The target was the reverse transcriptase Ty1/copia-type domain-containing protein from Austropuccinia psidii MF-1.

Target sequence: MTVTSNKIQKFKSLIMKKFEMEDLGPANFVLGIKLTQDKVARKIFLLQTSYINNLLSEYGMSECKPVATPMVANSKISAASDTDQKQFLSLSKNYRQAIGKISYLQVATRPDLAFVTSQLSQFLEKPGYSHWVTFKHLLRYLARTKNLALCLGGNNFSLY

Starting minibinder sequence: GFSYEFRKDDDGNLVIVESMSEEDADFLYDAFEDIKRKYPDENSYRVIIRFLLKVFRFLRRNR

Here is the predicted structure of the unmutated complex.
């Protein structure tokens, strides 16, 4: 495992060096991420409540009825029929952009969205109204869970 | 593997915990503290977030 360990350490060193060489630039890439730390437990917490609130506002969902799950239980998402596609087109919505905003949230602070994001990403070329309904259900889940933080580090949690 | 769990923190709040080795957790926290030393002002927060996002891509791909 020495070769694998050296490879990991070399990668960590390259990331640190690349990061130091990057221009700090504008703060455009910090999209509503709040960071806190617990120095005693050596834990870092990330959350995107502000990003989620802006997302809900953008899609007219600030006053939605929250739901507890990212997808309706046992739902299956399939390719959209021609009728379903026409119905979606009449909404004049950008499906790819909407899914992209969820994908950013998923890779940043919400790994719990990985499955629903993967499912919705299958239909970027031919989205239907049913896919849009699933996206809006996901926004209702985000409304309920907007204060859910990602915790990094610290190996002991007192809760089971 | 790359995984996560729902847990409650010491204050009883629900959090998502990302699985990682003790070595990766120590690396991540030590790197975070190093960045804070290098960028001691409010801009360090932005630098730290960009760093964490790059590290997430690496750790998640190599599990």
């Amino acid at each position: 495992m020495t070769v694998t360990s050296n490879k990991i350490q070399k990668f960590k060193s390259l990331i640190m060096k690349k990061f130091e060489m990057e221009d700090l630039g504008p703060a455009n890439f910090v999209l509503g991420i709040k960071l806190t730390q617990d120095k005693v437990a050596r834990k870092i917490f990330l959350l995107q409540t502000s990003y989620i609130n802006n997302l809900l506002s953008e899609y007219g969902m600030s006053e939605c009825k929250p739901v507890a799950t990212p997808m309706v239980a046992n739902s299956k998402i399939s390719a959209a029929s021609d009728t379903d596609q026409k119905q979606f087109l009449s909404l004049s919505k950008n499906y790819r952009q909407a899914i992209g905003k969820i994908s950013y949230l998923q890779v940043a602070t919400r790994p719990d969205l990985a499955f629903v994001t993967s499912q919705l990403s299958q239909f970027l070329e031919k989205p239907g109204y049913s896919h849009w309904v699933t996206f809006k259900h996901l926004l209702r889940y985000l409304a309920r869970t907007k204060n859910l933080a990602l915790c990094l580090g610290g190996n002991n949690f007192s809760l089971y | 593997g790359f995984s996560y769990e729902f847990r409650k923190d010491d204050d009883g709040n629900l959090v998502i915990v990302e699985s990682m080795s003790e070595e990766d957790a120590d690396f991540l926290y030590d790197a975070f503290e190093d960045i804070k030393r290098k960028y001691p002002d409010e801009n360090s927060y932005r630098v730290i977030i960009r760093f964490l996002l790059k590290v997430f891509r690496f750790l998640r791909r190599n599990r």

All structures and binding outcomes here were computed by a model, not measured.

## Step 1: Positions 17, 24 and 29

The binder was modified through Val17Ile/Asp24Tyr/Tyr29Gln, and its predicted affinity fell sharply. The model could no longer place it reliably, and the starting design remained the parent sequence. Binder Val17 had rested on target Phe157, while Asp24 had no consistent partner. Binder Tyr29 had lain against target Arg42 and Ile44 and hydrogen-bonded to Gln37. Glutamine lacks that broad ring, a plausible cost, though the three mutations were not separated.

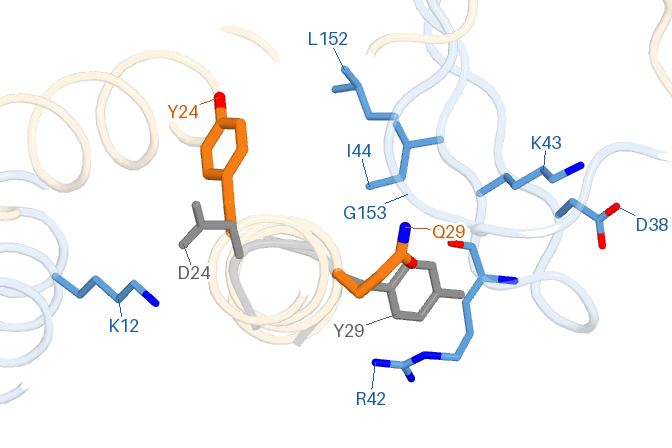
Tyr29Gln and Asp24Tyr overlaid on the earlier pose near target Lys12, Arg42 and Ile44, with old side chains gray, new ones orange and target residues blue. The close-ups each come from a single predicted structure, whose polar contacts are dashed; a bond that most other predictions lack is treated as absent in the text.

## Step 2: Positions 14, 27 and 28

All told, the Leu14Tyr/Phe27Tyr/Leu28Phe variant was predicted to bind about the same, and it was not kept. In the binder, Phe28 reached target Ile8, Phe11, Lys12 and Leu152, where leucine had made no lasting contact, and Tyr27 added a hydrogen bond to the target's Lys12 backbone. However, binder Tyr14 only grazed target Leu148, and binder Glu18 lost its backbone bond to target Cys151. Gains and losses may have cancelled.

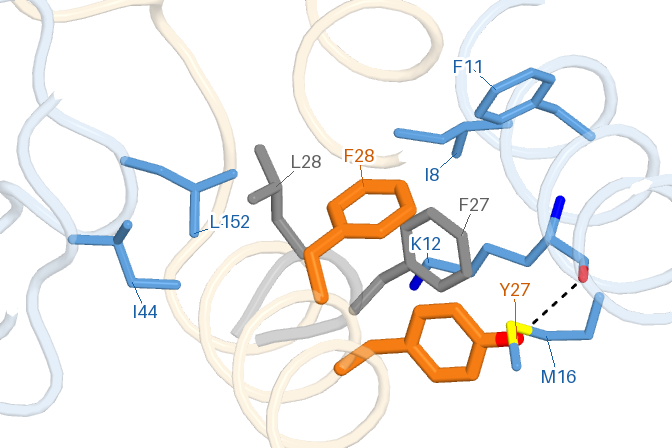
Phe27Tyr and Leu28Phe with target Ile8, Phe11, Lys12 and Leu152.

## Step 3: Position 6

For the Phe6Tyr variant, the computed affinity held steady, so the parent sequence stayed. Binder Phe6, on the first strand, had packed against target Asp112 and Leu148. Tyrosine traded that packing for a hydrogen bond to Asp112, apparently an even exchange.

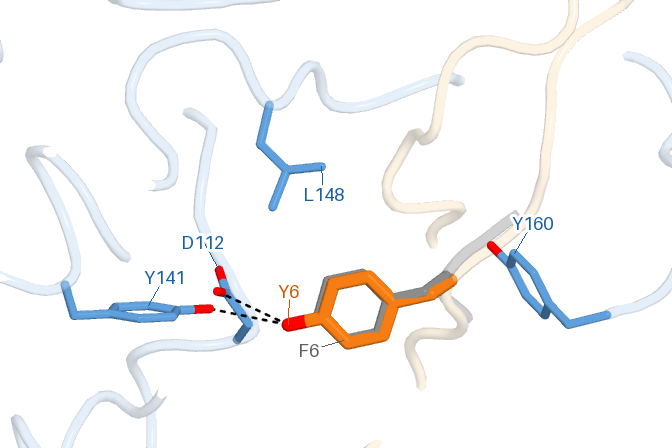
Phe6Tyr with target Asp112, Tyr141 and Leu148.

## Step 4: Positions 8, 32 and 51

The way I read the prediction, Lys8Ile/Phe32Tyr/Phe51Tyr was a large loss for binding. It gave no dependable pose and was discarded. Binder Lys8 had only brushed target Phe157, but Phe32 had sat against target Leu35, Gln37 and Ile44, and binder Phe51 against target Ile15, Met16 and Phe19. A hydroxyl can be costly in such greasy surroundings, although this step could not show which mutation mattered.

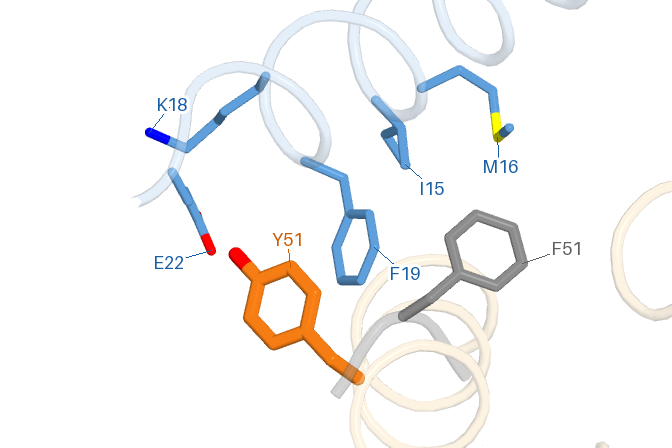
Phe51Tyr overlaid on the earlier pose near target Ile15, Met16 and Phe19.

## Step 5: Positions 15 and 20

For the Val15Trp/Met20Ser variant, the modelled interface bound far worse. No credible pose emerged, and the parent sequence stood. Binder Val15, on the second strand, had fitted against target Phe45, Cys151 and Phe157, while the binder's loop residue Met20 had just skimmed target Leu152. Tryptophan may have been too bulky, though the serine could also have contributed.

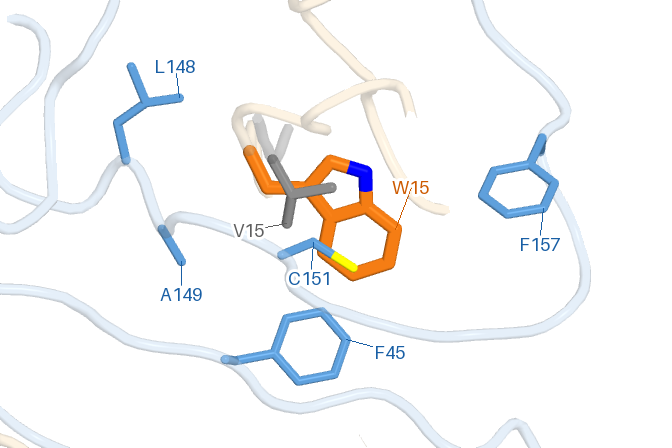
Val15Trp with target Phe45, Cys151 and Phe157.

## Step 6: Positions 4, 15 and 31

My note on Tyr4Ile/Val15Asn/Ala31Val read: probably a worse binder, by prediction, and not kept. The pose moved, and binder position 4 left target Pro111 and Asp112 for a backbone bond with Leu35. Binder Asn15 held none of valine's contacts, and position 31 had no regular partner before or after. Binder Glu18 also lost its backbone bond to target Cys151, suggesting that the strands had lost their anchorage.

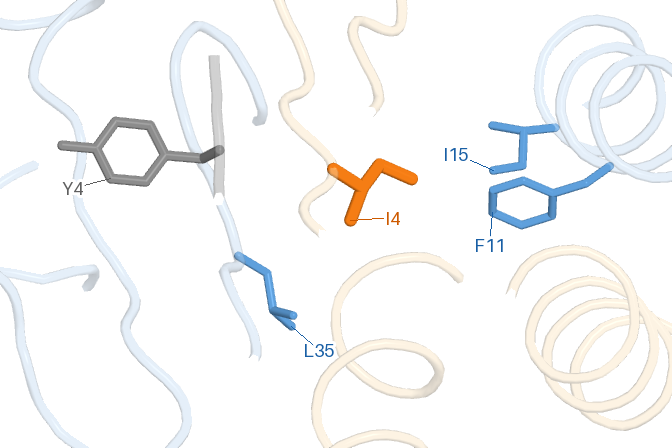
Tyr4Ile with target Phe11, Ile15 and Leu35, the old binder overlaid on the new pose.

## Step 7: Position 39

With Tyr39Phe, the binder's predicted affinity stayed level, and the parent sequence was unchanged. Binder Tyr39, in the loop between the helices, had no stable target contact, and phenylalanine merely grazed target Phe19. The hydroxyl seemed to matter little in this pose.

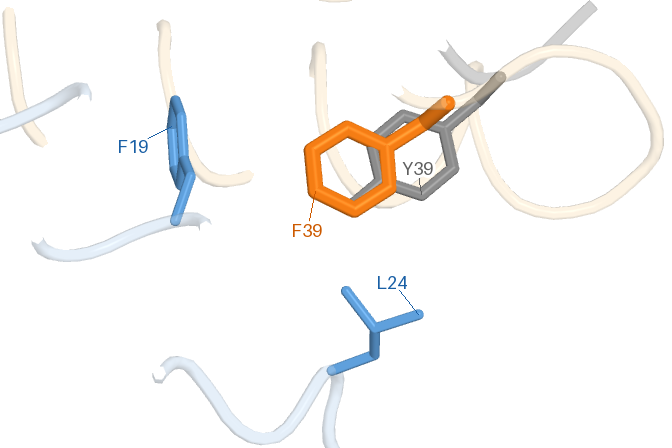
Tyr39Phe with target Phe19 and Leu24.

## Step 8: Position 54

On balance, the Lys54Gln variant was expected to bind no differently, and it was set aside. Neutral glutamine gave up the salt bridge from binder Lys54 to target Glu22. The pose shifted, and binder Arg46 gained a hydrogen bond to the target's Ile33 backbone. Either the bridge was worth little or the rearrangement compensated.

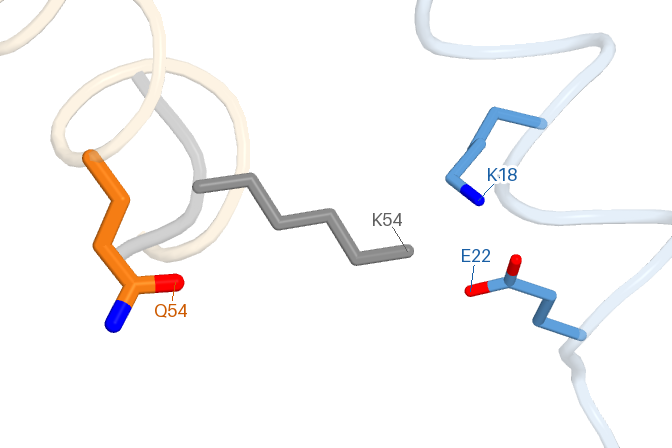
Lys54Gln with target Lys18 and Glu22.

## Step 9: Positions 7 and 46

For the Arg7Lys/Arg46Ser variant, the predicted affinity improved, and it became the parent sequence. Binder Arg7 had packed on and hydrogen-bonded to target Tyr160, whereas lysine only brushed Phe157. Binder Ser46 kept arginine's contact with target Val30 but not Ala27. Elsewhere, binder Phe27, Ile35 and Lys38 gained packing on target Ile15, Met16 and Glu20, respectively. The mutated sites themselves did not explain the gain, but the first helix may have seated better.

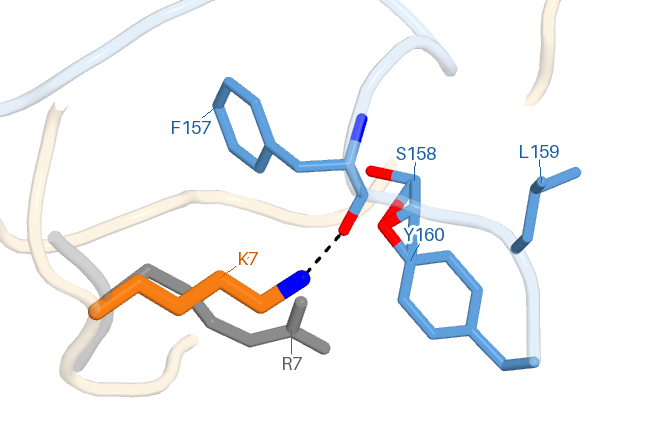
Arg7Lys with target Phe157 and Tyr160.

## Step 10: Positions 30 and 52

As I saw it, Asp30Glu/Leu52Pro was a heavy predicted loss. It had no trustworthy pose and was dropped. Binder Asp30 had formed salt bridges with target Lys12 and Arg42, and binder Leu52 had packed against target Ile44 and Leu46. Glutamate preserved the charge, so I suspected the proline, which lacks the backbone NH needed in the middle of a helix.

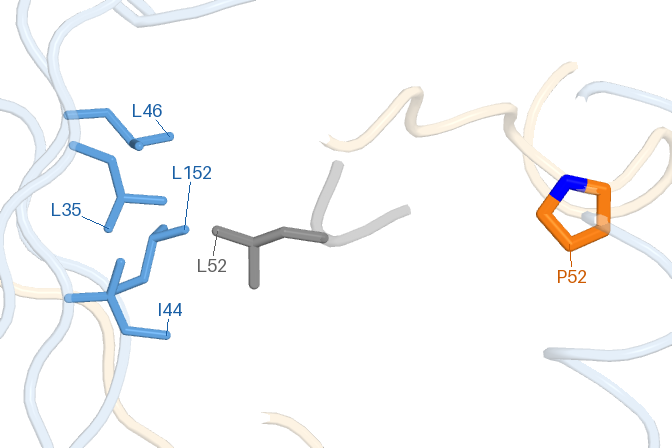
Leu52Pro overlaid on the earlier pose near target Ile44 and Leu46.

## Step 11: Position 8

For the Lys8Ile variant, the computed interface bound better, and the mutation was carried forward. Binder Lys8 had no persistent contact, and isoleucine scarcely reached target Tyr160, so direct packing explained little. The pose shifted, with binder Glu18 gaining a backbone bond to target Gly153 and binder Met20 settling on target Leu152 and Gly153. Isoleucine suits β-strands and may have steadied the binder's first strand. This also made it an unlikely culprit in step 4.

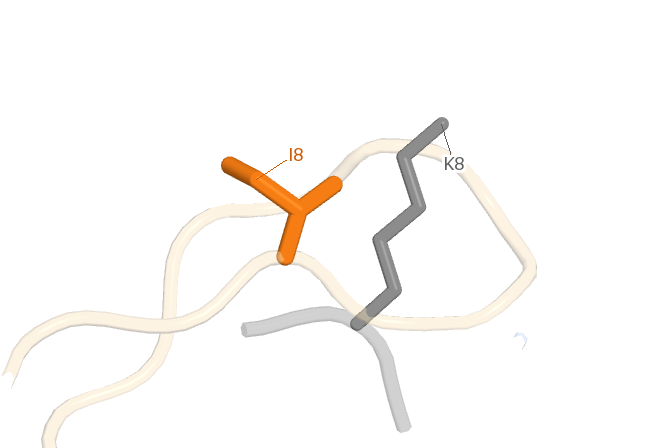
Lys8Ile, with no target residue near enough to draw.

## Step 12: Positions 26, 48 and 60

I marked Asp26Asn/Ile48Leu/Arg60Phe as probably a weaker binder in the model, and the parent sequence stayed. At binder position 26, a salt bridge to target Arg42 became a neutral hydrogen bond. Binder Leu48 kept the contact with target Leu35 and added Ile33, while binder Phe60 lost arginine's packing on target Lys18. Either removed charge could have accounted for the decline.

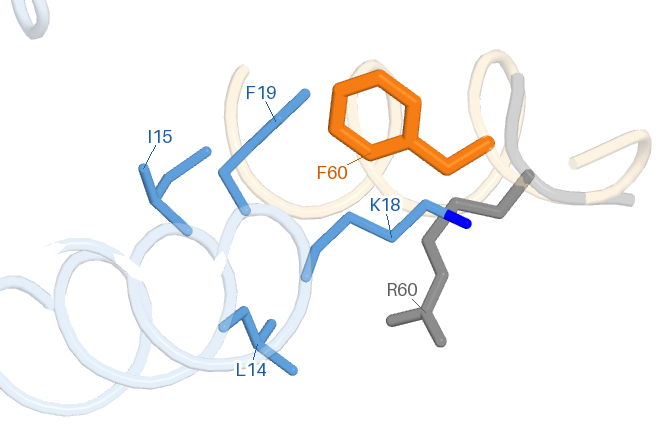
Arg60Phe with target Leu14, Ile15, Lys18 and Phe19.

## Step 13: Positions 4, 19 and 49

Under Tyr4Val/Ser19Gln/Ile49Lys, the binder's predicted affinity dropped steeply, and the variant was rejected. Binder Val4 still packed on target Pro111 and Asp112, and binder Gln19 brushed target Asn155 where serine had no fixed partner. Binder Ile49 had nestled against target Lys7, Ile8 and Leu31, but lysine made only glancing contact with target Phe19 and Glu22. Putting a charge on this hydrophobic helix face seemed the likeliest cause.

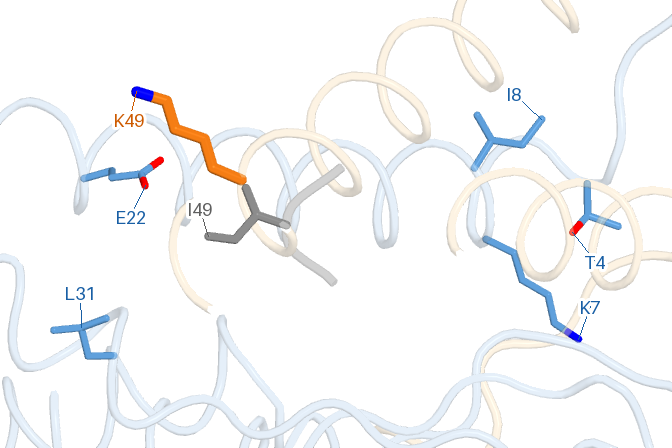
Ile49Lys with target Lys7, Ile8, Glu22 and Leu31.

## Step 14: Positions 10, 48 and 51

Taken together, Asp10Ser/Ile48Ala/Phe51Tyr was predicted to bind more strongly, and it became the parent sequence. Binder Ser10 grazed target Ser158, where aspartate had no steady partner. The pose shifted, taking binder position 48 from target Leu35 to Phe19, and binder position 51 from target Leu35, Ile44 and Leu152 to Ile15 and Lys18.

The small alanine may have let the second helix resettle, with tyrosine in more polar surroundings than in step 4, but no mutation was isolated. The gain came despite binder Glu33 and Lys36 losing hydrogen bonds to target Gln37.

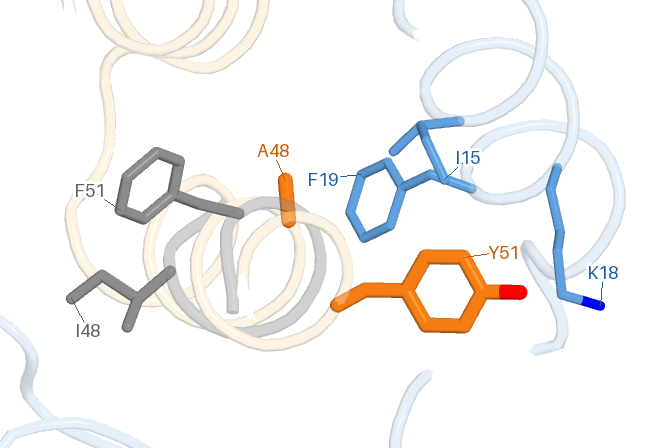
Phe51Tyr and Ile48Ala with target Ile15, Lys18 and Phe19, the old binder overlaid on the new pose.

## Step 15: Positions 18 and 56

For the Glu18Ile/Phe56Arg variant, the expected affinity declined greatly, and neither mutation was kept. Binder Glu18 had bonded backbone to backbone with target Cys151 and packed on Leu152. Isoleucine packed on target Leu150 and Leu152 but lost that bond as the pose moved. Binder position 56 went from brushing target Phe11 to pressing a charged side chain against Phe19 and Val107. Weakened strand pairing and a poorly placed charge were both plausible causes.

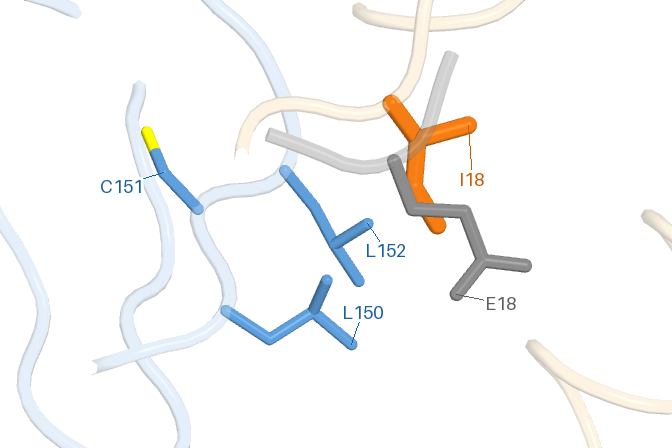
Glu18Ile with target Leu150, Cys151 and Leu152.

## Step 16: Positions 11 and 32

To my eye, Asp11Asn/Phe32Tyr was a major loss for predicted binding, and it was not adopted. Binder position 11, in a loop, had no lasting contact either way. Binder Phe32 had packed on target Leu35, Ile44 and Leu152, while tyrosine exchanged Leu152 for Gln37. The pose shifted, and binder Asp9 and Val15 lost hold of target Phe157. Phe32Tyr had also featured in step 4, suggesting that this site disfavored a hydroxyl, though it was never tested alone.

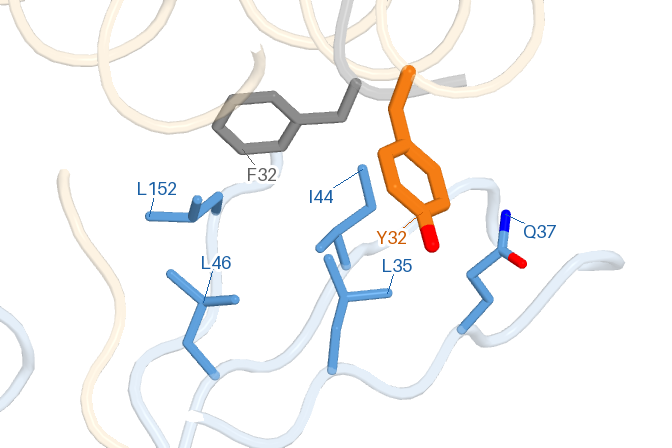
Phe32Tyr with target Leu35, Gln37, Ile44 and Leu152.

## The resulting design

The best design came from step 14 and carried Arg7Lys/Lys8Ile/Asp10Ser/Arg46Ser/Ile48Ala/Phe51Tyr. It was predicted to bind far better than the start, with a confidently modelled interface.

Final sequence: GFSYEFKIDSDGNLVIVESMSEEDADFLYDAFEDIKRKYPDENSYSVAIRYLLKVFRFLRRNR

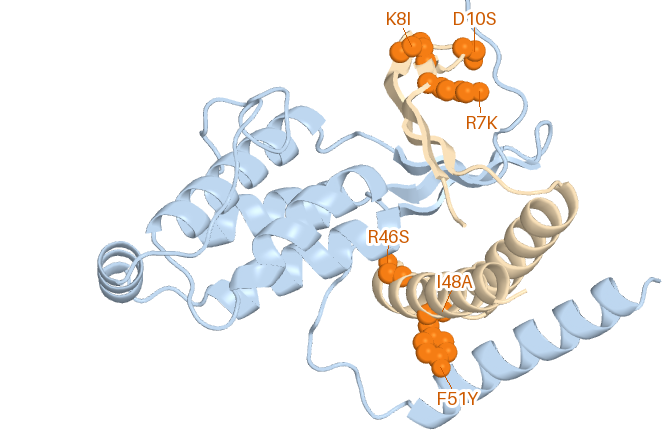
The whole final complex, with the target pale blue, the binder pale orange and side chains differing from the start as orange spheres.

The predictions favored a binder strand paired with the target's, through the backbones of binder Ile16 and Glu18 and target Ala149 and Cys151. Compact hydrophobic side chains at binder positions 15 to 17 covered target Leu148, Leu150 and Phe157, while binder Tyr4 covered target Pro111 and Asp112. Isoleucine at binder position 8 helped, apparently indirectly.

On the first helix, they favored binder Tyr29 and Phe32 over the target's Ile44 region, and acidic binder residues 26 and 30 facing target Arg42. On the second, binder Ile49 met target Leu35 and Leu46, while binder Ala48, Tyr51 and Leu52 lay along target Phe11, Ile15 and Phe19.

The binder changes to avoid, all inferred from combined mutations, were a bulky or polar residue at 15, a hydroxyl at 32, a positive charge at 49 or 56, proline at 52 and anything that loosened the strand pairing. Extra contacts alone did not reliably improve predicted binding.